The surface that this antibody Fv covered on the bacterial antirestriction protein ArdR comprised a helix rich in charged side chains, the loop after it, and a neighbouring strand bearing aromatic residues.

Target sequence: MDKIIKLNKLIKIAERWRKVNKEYEAGVVLIWGSKAYGWKDQLRDPHQERPGAIAVDAAGQVFEAQGGDDYNGAKCWIRMKDSGVVN

Starting Fv: VH: QVQLVQSGAEVKKPGASVKVSCKASGYTFTKYDMHWVRQAPGQRLEWMGDINPKKGYTGYNQKFKGRVTITRDTSASTAYMELSSLRSEDTAVYYCARDFYGVGGSWGQGTLVTVSS VL: DIVMTQSPLSLPVTPGEPASISCRSRQSLVLFGGVNYLAWYLQKPGQSPQLLIYKGTERFSGVPDRFSGSGSGTDFTLKISRVEAEDVGVYYCFQLAEEPDTFGGGTKLEIK

Predicted structure:
Amino acid sequence: MDKIIKLNKLIKIAERWRKVNKEYEAGVVLIWGSKAYGWKDQLRDPHQERPGAIAVDAAGQVFEAQGGDDYNGAKCWIRMKDSGVVN
Amino acid sequence: QVQLVQSGAEVKKPGASVKVSCKASGYTFTKYDMHWVRQAPGQRLEWMGDINPKKGYTGYNQKFKGRVTITRDTSASTAYMELSSLRSEDTAVYYCARDFYGVGGSWGQGTLVTVSS
Amino acid sequence: DIVMTQSPLSLPVTPGEPASISCRSRQSLVLFGGVNYLAWYLQKPGQSPQLLIYKGTERFSGVPDRFSGSGSGTDFTLKISRVEAEDVGVYYCFQLAEEPDTFGGGTKLEIK
């Protein structure tokens, strides 16, 4: 499925960043346009990110910033499931 | 200490498949990604893909267009690379390499795969 | 794919003299965190590749300090301050900034 393939790619982008930057053991890697652009110590403050931004935690859980707009930032973080079909 | 021991050389005909094994020892197998790299005679090294052995996530060089499948058996501390629909240009030495900061740090001895009619 | 270009292709060196190998990428190899996603390998005749430098400048464990990496972004250099006979082989640069990972074409170092 396209969503499952997308999730695996996002997890891999974050894992590749973490493999190079091992001092960042926790928190979330922030991804936009298939590139890691930031890191936060925990999943928080969706309004600081654009709607559509991705966060990947150390356990490989993937979240998407949703709601809001580019000017005001996103409203929330929504967890993306391994099986995108079920959601 | 870290050892990667690969399966022996193989001779295959065009159209066949080959599966190369890489048995790891001296470290916790599931803690480090495994890379697969090949080298045709007189050519540069070529990255084929990798696997996260704990979760099974893989990445592939799209040059191979689904002909390569990377797997592992965590109970045997062994990674596998299978290349299907073999062509003469797939004649190469195939290496496994354990990840170190995103690159191959410790390498297997190599497995020569010869594809000839 | 990110194309990696090495120069020179062949590098004959007198023992004890320095050597310098260039690697250029078509795209920047710096990602978030300021780290260069570039490594250098040596493949001695008949052997598996061995890691020399990672993150552009960091020596791998057991690599002599006569090897050094420098550069950033798109231009990288591997230097050997005093070439020894055991340094003979083919040197490859390698990028992991963008999948698929890619190697340079190689530089063959020879003793003359």

All structures and binding outcomes here were computed, and none was tested by experiment. Numbering runs sequentially along each chain, not by an antibody scheme. Binder residues are marked VH or VL, and unmarked residues belong to the target.

In the starting model, VH Asp33 and VH Asp99 formed salt bridges with Lys19, VH Asp50 with Lys12, and VL Asp101 with Arg16. VH Tyr101, VL Tyr37 and VL Lys55 gathered around Val20.

Round 1 combined VH p.Lys55Phe with VL p.Phe32Leu. The lysine had only grazed Ala59, whereas the phenylalanine lay against target Trp17, Tyr37, Gly38 and Trp39. The variant was predicted to bind less avidly than the starting design, which remained the incumbent. No reliable binding geometry emerged, but a leucine may have covered this aromatic patch less well than a flat ring.

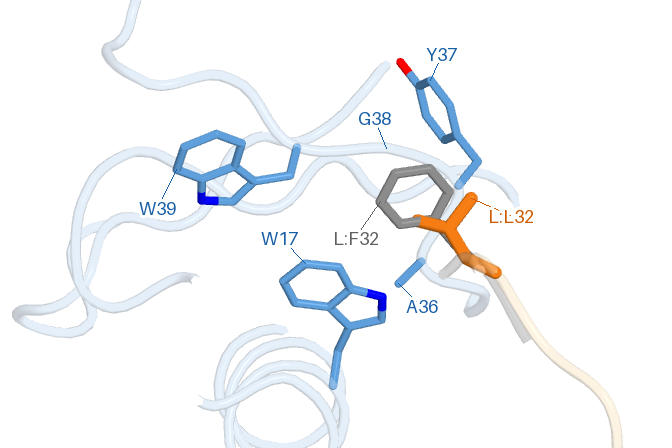
VL p.Phe32Leu, with the old side chain gray, the new one orange, and target residues including Trp17, Tyr37 and Trp39 blue. Throughout, dashed lines are the polar contacts of just the one model drawn; the discussion ignores those that don't recur across predictions.

Round 2 made VL p.Leu31Ile and VL p.Tyr37Met in CDR-L1. The leucine had no steady partner, while the tyrosine touched Val20 and hydrogen-bonded to Asn21. In predicted binding, the pair made the Fv superior to the incumbent, and both were kept. VL Ile31 brushed Trp17 and Asn21, and VL Met37 retained Val20 without the hydrogen bond. These contacts did not explain the gain.

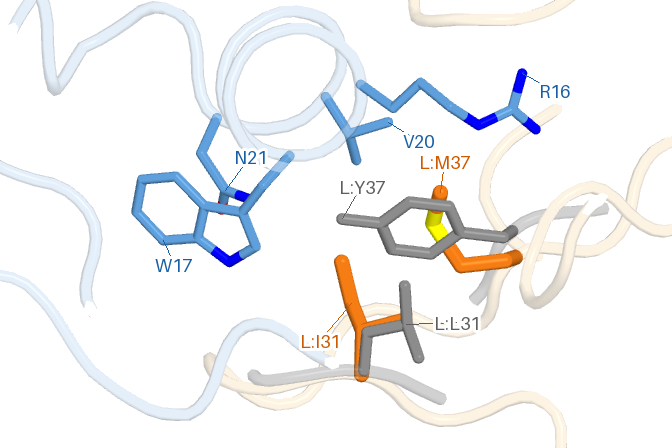
VL p.Tyr37Met and VL p.Leu31Ile near target Trp17, Val20 and Asn21.

Round 3 paired the reversion VL p.Ile31Leu with VL p.Leu96Phe in CDR-L3. The isoleucine had skimmed Trp17 and Asn21, and the backbone of VL Leu96 had hydrogen-bonded to Arg16. The variant was expected to lose much affinity and was dropped. It could not be placed confidently on the target. Since the starting design had accommodated VL Leu31, suspicion fell on the bulkier phenylalanine.

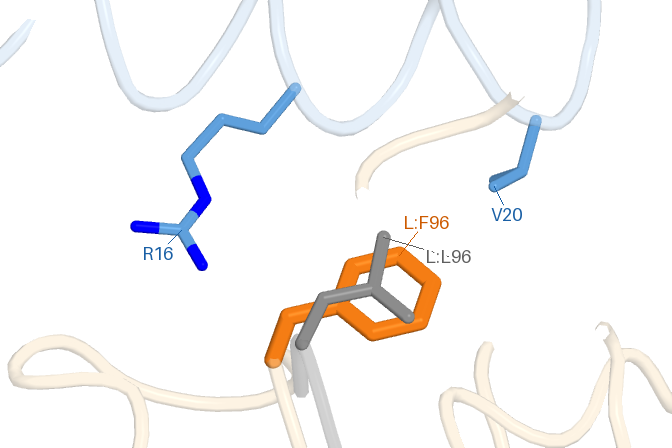
VL p.Leu96Phe beside target Arg16 and Val20.

Round 4 brought together VL p.Phe32Met, VL p.Val35Ile and VL p.Leu96Phe. The old residues had contacted the aromatic patch, Val20 and Arg16, respectively. This variant was modelled as binding less avidly than the incumbent and was discarded. Its placement was uncertain, so the loss of a ring could not be separated from possible crowding by the larger residues.

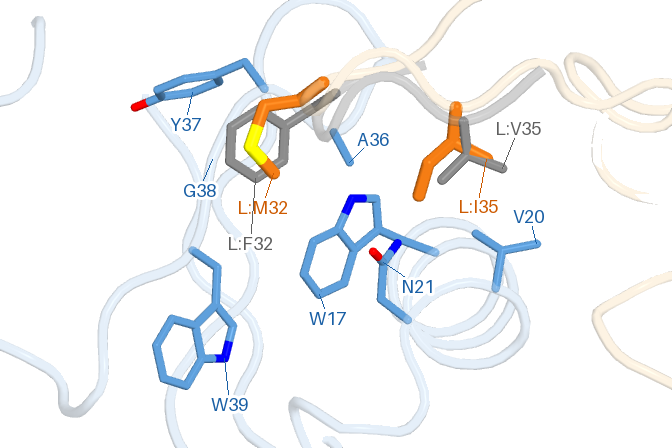
VL p.Phe32Met and VL p.Val35Ile with target Trp17, Val20, Tyr37 and Trp39.

Round 5 tried VH p.Gly59Trp in CDR-H2 and VL p.Ala97Tyr in CDR-L3. The glycine had scarcely reached Lys12, and the alanine had no lasting contact. Computed binding was on par with the incumbent, which stayed. VH Trp59 rested on Lys12 and Glu15, and VL Tyr97 grazed Lys35. Salt bridges from VH Asp50 to Arg16 and VH Asp99 to Lys19 disappeared, perhaps cancelling the added packing.

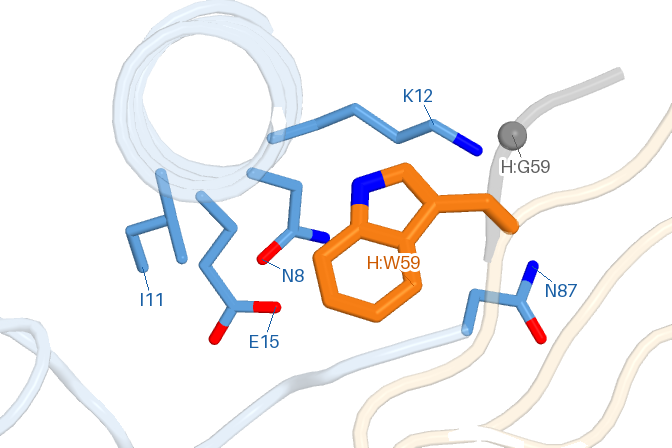
VH p.Gly59Trp near target Ile11, Lys12 and Glu15.

Round 6 combined VH p.Asp33Phe in CDR-H1 with VL p.Leu96Phe. The aspartate had paired with Lys19 while sitting near the like-charged Glu15, and the leucine backbone had bonded to Arg16. The variant was predicted to lose a great deal of affinity and was rejected. No dependable complex emerged, as in every variant containing VL Phe96, although removing a partner of Lys19 may also have hurt.

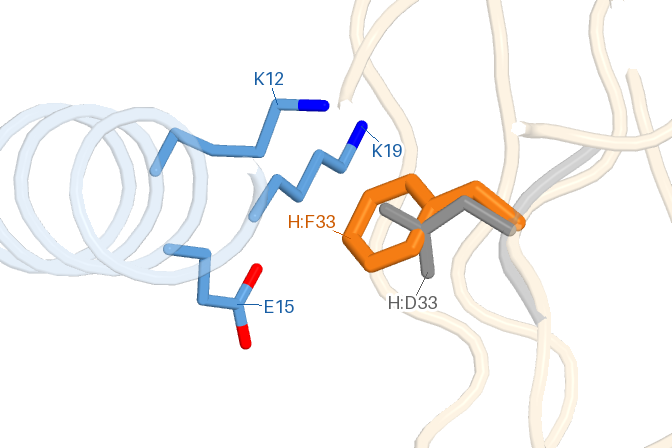
VH p.Asp33Phe among target Lys12, Glu15 and Lys19.

Round 7 introduced VH p.Gly59Trp, VL p.Gly33Pro and the reversion VL p.Met37Tyr. The VH glycine had just reached Lys12, the VL glycine had no regular partner, and the methionine touched Val20. The variant was predicted to bind far more avidly than the incumbent and replaced it.

VH Trp59 spread across Lys12, Glu15 and Arg16, VL Pro33 met Tyr24, and VL Tyr37 recovered its hydrogen bond to Asn21. Nearby, VH Lys55 and VH Tyr57 engaged Glu15 and the VH Thr58 backbone bonded to Lys12, while VH Asp50 released Lys12 and VH Asn52 released Glu15. An indole can cover the aliphatic stems of charged residues, and proline can stiffen a loop. Both plausibly helped, but no single mutation could be credited.

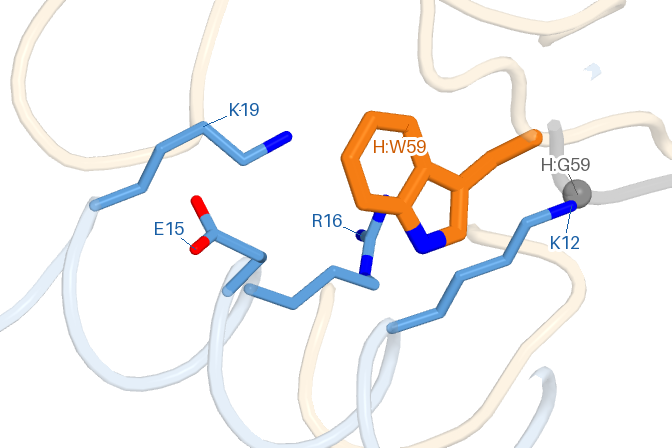
VH p.Gly59Trp with target Lys12, Glu15, Arg16 and Lys19.

Round 8 made VH p.Asp50Glu and VH p.Lys55Asn in CDR-H2, where the old residues formed salt bridges with Lys19 and Glu15, respectively. The variant was expected to keep roughly the incumbent's affinity and was not adopted. The longer VH Glu50 reached both Arg16 and Lys19, and VH Asn55 hydrogen-bonded to Glu15, but VL Glu99 lost its bridge to Arg16. Polar interactions seemed merely to have been traded.

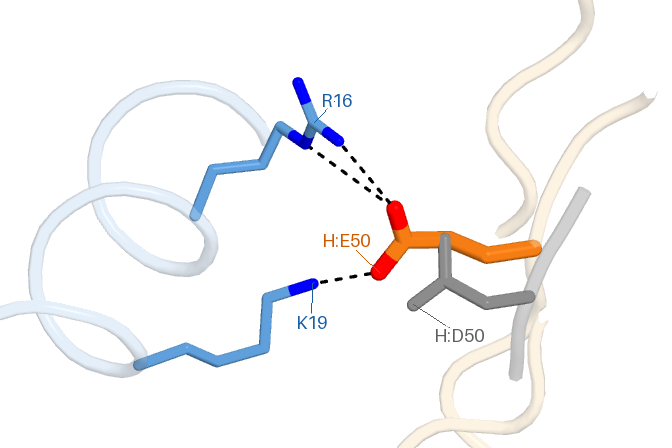
VH p.Asp50Glu beside target Arg16 and Lys19.

Round 9 joined VL p.Gly56Ala in CDR-L2 to VL p.Ala97Tyr. Neither old residue had touched the target consistently. In modelled binding, the pair made the Fv superior to the incumbent, and both were carried forward. VL Tyr97 lay against Lys35 and made a backbone hydrogen bond to it, while VL Phe32 gained contact with Tyr24. The tyrosine was the likelier contributor, though it had only grazed Lys35 in round 5, and VL Ala56, still without a partner, could have acted indirectly.

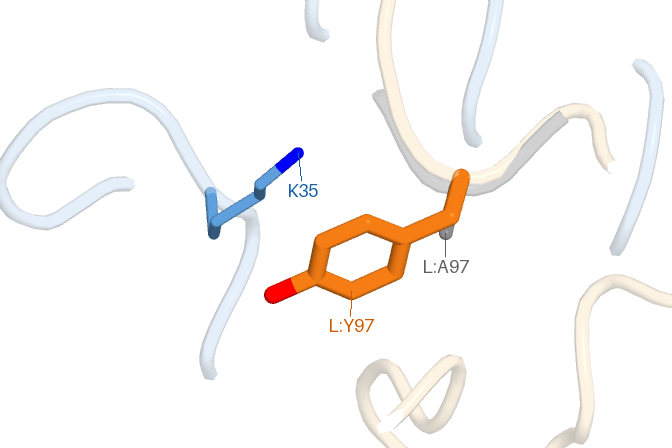
VL p.Ala97Tyr next to target Lys35.

Round 10 tested VH p.Thr58Pro, VH p.Gly102Leu and VL p.Phe32Tyr. The threonine backbone had bonded to Lys12, the glycine had brushed Lys19 and Val20, and the phenylalanine had covered the aromatic patch. The variant was predicted to lose affinity and was set aside. VH Leu102 gained packing against Arg16, Lys19 and Val20, but VH Pro58 lost the backbone bond and VL Tyr32 no longer reached Tyr24 or Trp39. Those losses, amid reshuffled salt bridges, apparently outweighed the gain.

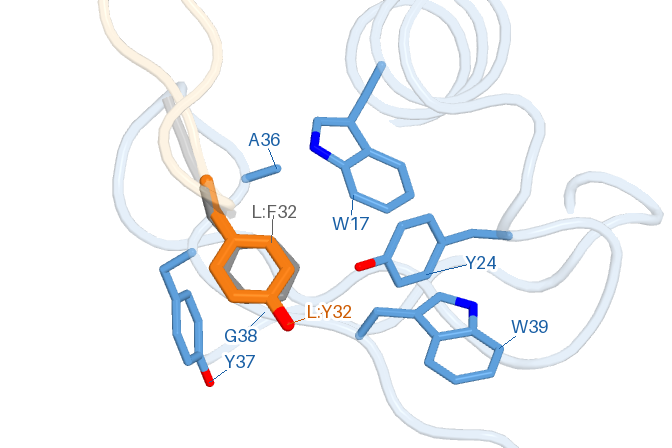
VL p.Phe32Tyr among target Trp17, Tyr24, Tyr37 and Trp39.

Round 11 altered CDR-H3 with VH p.Tyr101Trp and VH p.Gly102Arg. The tyrosine had rested on Val20 and Lys22, and the glycine lightly on Lys19 and Val20. The variant was computed to bind far less avidly than the incumbent, which stood. VH Trp101 kept only Val20, and VH Arg102 pressed close to Arg16, where repulsion between positive charges probably added to the cost.

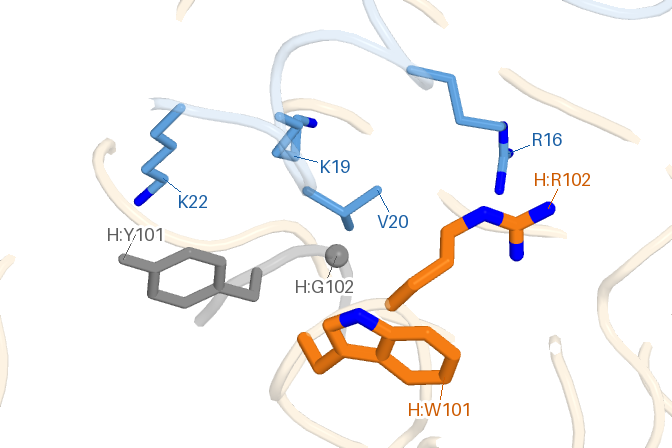
VH p.Tyr101Trp and VH p.Gly102Arg with target Arg16, Lys19, Val20 and Lys22.

Round 12 combined VH p.Trp59Arg with VH p.Tyr101Phe. The tryptophan had covered Lys12, Glu15 and Arg16, and the tyrosine Val20 and Lys22. Predicted binding was far inferior to the incumbent's, and neither mutation was kept. VH Phe101 preserved the tyrosine's contacts, whereas VH Arg59 retained only the like-charged Arg16. The arginine was therefore the more plausible cause, exchanging broad packing for repulsion.

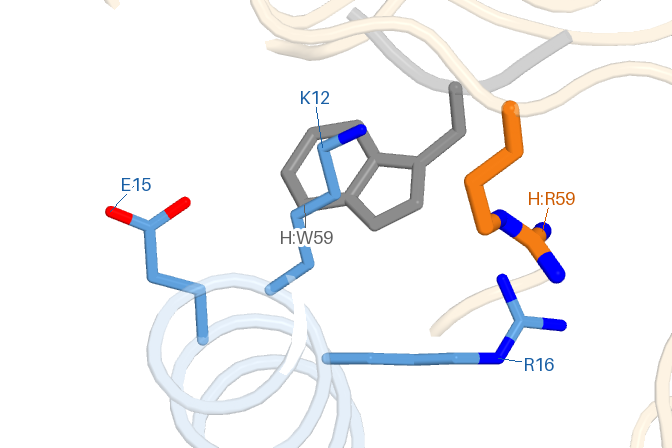
VH p.Trp59Arg near target Lys12, Glu15 and Arg16.

Round 13 made VH p.Asp33Asn, VL p.Ile31Asn and VL p.Glu99Tyr. The aspartate had paired with Lys19, the isoleucine now touched Ala36, and the glutamate had paired with Arg16. The variant was expected to lose much affinity and was discarded. VH Asn33 hydrogen-bonded to Glu15, VL Asn31 to the Ala36 backbone, and VL Tyr99 to Arg16. Neutral hydrogen bonds seemed poor substitutes for salt bridges and nonpolar packing on this largely basic surface.

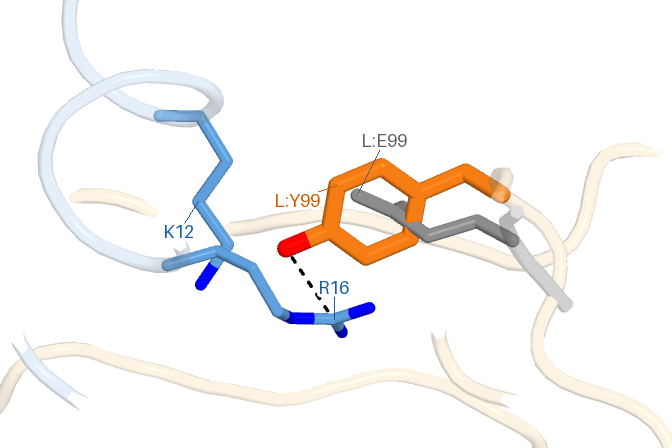
VL p.Glu99Tyr beside target Lys12 and Arg16.

Round 14 paired VL p.Phe32Ile with VL p.Asp101Gln. The phenylalanine had spanned target Trp17, Tyr24, Tyr37, Gly38 and Trp39, and the aspartate had bridged to Arg16. The variant was predicted to bind far less avidly than the incumbent and went no further. VL Ile32 held only Trp17, VL Gln101 hardly reached Arg16, and VL Pro33 slipped off Tyr24. Losing the ring and losing the charge could both have contributed.

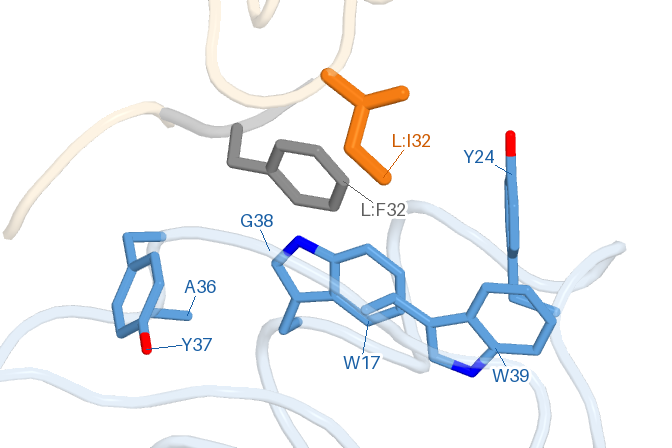
VL p.Phe32Ile with target Trp17, Tyr24, Tyr37 and Trp39.

Round 15 applied the reversions VH p.Trp59Gly and VL p.Pro33Gly. The tryptophan had lain along the helix and the proline against Tyr24. In computed binding, these made the Fv far inferior to the incumbent, which was retained. VH Gly59 merely grazed Lys12, VL Gly33 had no stable contact, and VL Phe32 lost both Tyr24 and its backbone bond to Trp17. Because VL Tyr37 was unchanged, this supported a role for the tryptophan and proline as a pair, without apportioning it.

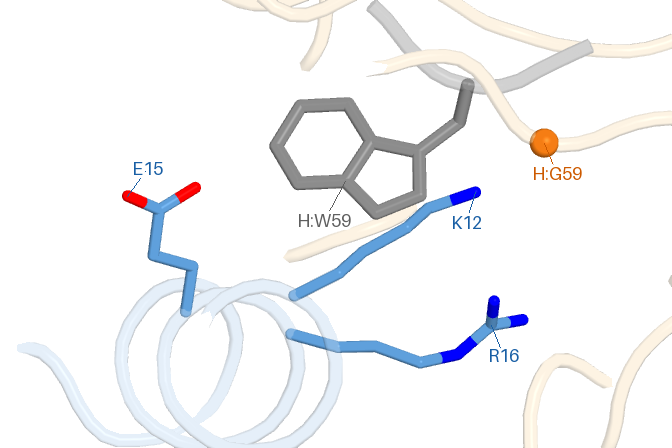
VH p.Trp59Gly beside target Lys12, Glu15 and Arg16.

Round 16 tried VH p.Lys55Tyr, VL p.Ile31Leu and VL p.Tyr97Val. The old residues had engaged Glu15, Ala36 and Lys35, respectively. The variant was predicted to lose affinity heavily and was dropped. Neither VH Tyr55 nor VL Val97 found a steady partner, and VL Leu31 shifted to Lys35. Unlike the asparagine of round 8, the new tyrosine offered Glu15 no replacement bond, which may have compounded the changes along the strand.

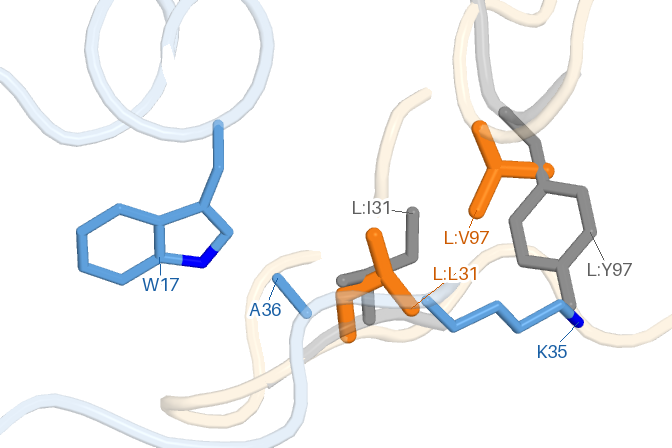
VL p.Ile31Leu and VL p.Tyr97Val near target Trp17, Lys35 and Ala36.

Round 17 combined VH p.Trp59Thr, VL p.Phe32Gln and VL p.Tyr37Val. The tryptophan had covered the charged helix face, the phenylalanine the aromatic patch, and the tyrosine Val20 and Asn21. The variant was modelled as binding far less avidly than the incumbent and was rejected. Its geometry was too uncertain to interpret, though removing these rings together presumably stripped away much of the packing surface.

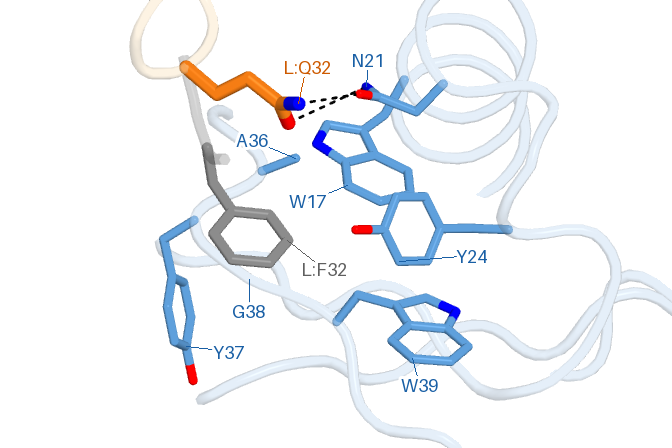
VL p.Phe32Gln among target Trp17, Tyr24, Tyr37 and Trp39.

The best design overall was that of round 9, predicted to bind far better than the start. It carried VH p.Gly59Trp, VL p.Leu31Ile, VL p.Gly33Pro, VL p.Gly56Ala and VL p.Ala97Tyr, and its interface was modelled with confidence.

Final Fv: VH: QVQLVQSGAEVKKPGASVKVSCKASGYTFTKYDMHWVRQAPGQRLEWMGDINPKKGYTWYNQKFKGRVTITRDTSASTAYMELSSLRSEDTAVYYCARDFYGVGGSWGQGTLVTVSS VL: DIVMTQSPLSLPVTPGEPASISCRSRQSLVIFPGVNYLAWYLQKPGQSPQLLIYKATERFSGVPDRFSGSGSGTDFTLKISRVEAEDVGVYYCFQLYEEPDTFGGGTKLEIK

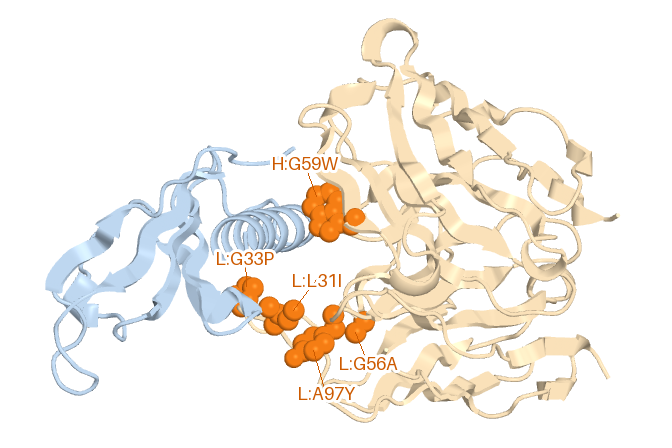
The whole final complex, with the target pale blue, the binder pale orange, and side chains that differ from the start as orange spheres.

Against this face of ArdR, the predictions favored broad rings supported by complementary charges. The packing came from VL Phe32 on the aromatic patch, VL Pro33 on Tyr24, VH Trp59 and VH Tyr57 along the helix, and VL Tyr37 and VH Tyr101 around Val20. VL Ile31 and VL Tyr97 extended it to Ala36 and Lys35. The favored polar arrangement placed acids at VH 33 and VH 50 for Lys19, acids at VL 99 and VL 101 for Arg16, a lysine or asparagine at VH 55 for Glu15, and the VH Thr58 backbone at Lys12.

The predictions disfavored replacing VL Phe32 or VH Trp59, neutralizing the acids, placing arginine near Arg16, and putting phenylalanine at VL 96 or proline at VH 58. Because every round changed several residues, each preference remained an inference from mutations made in combination.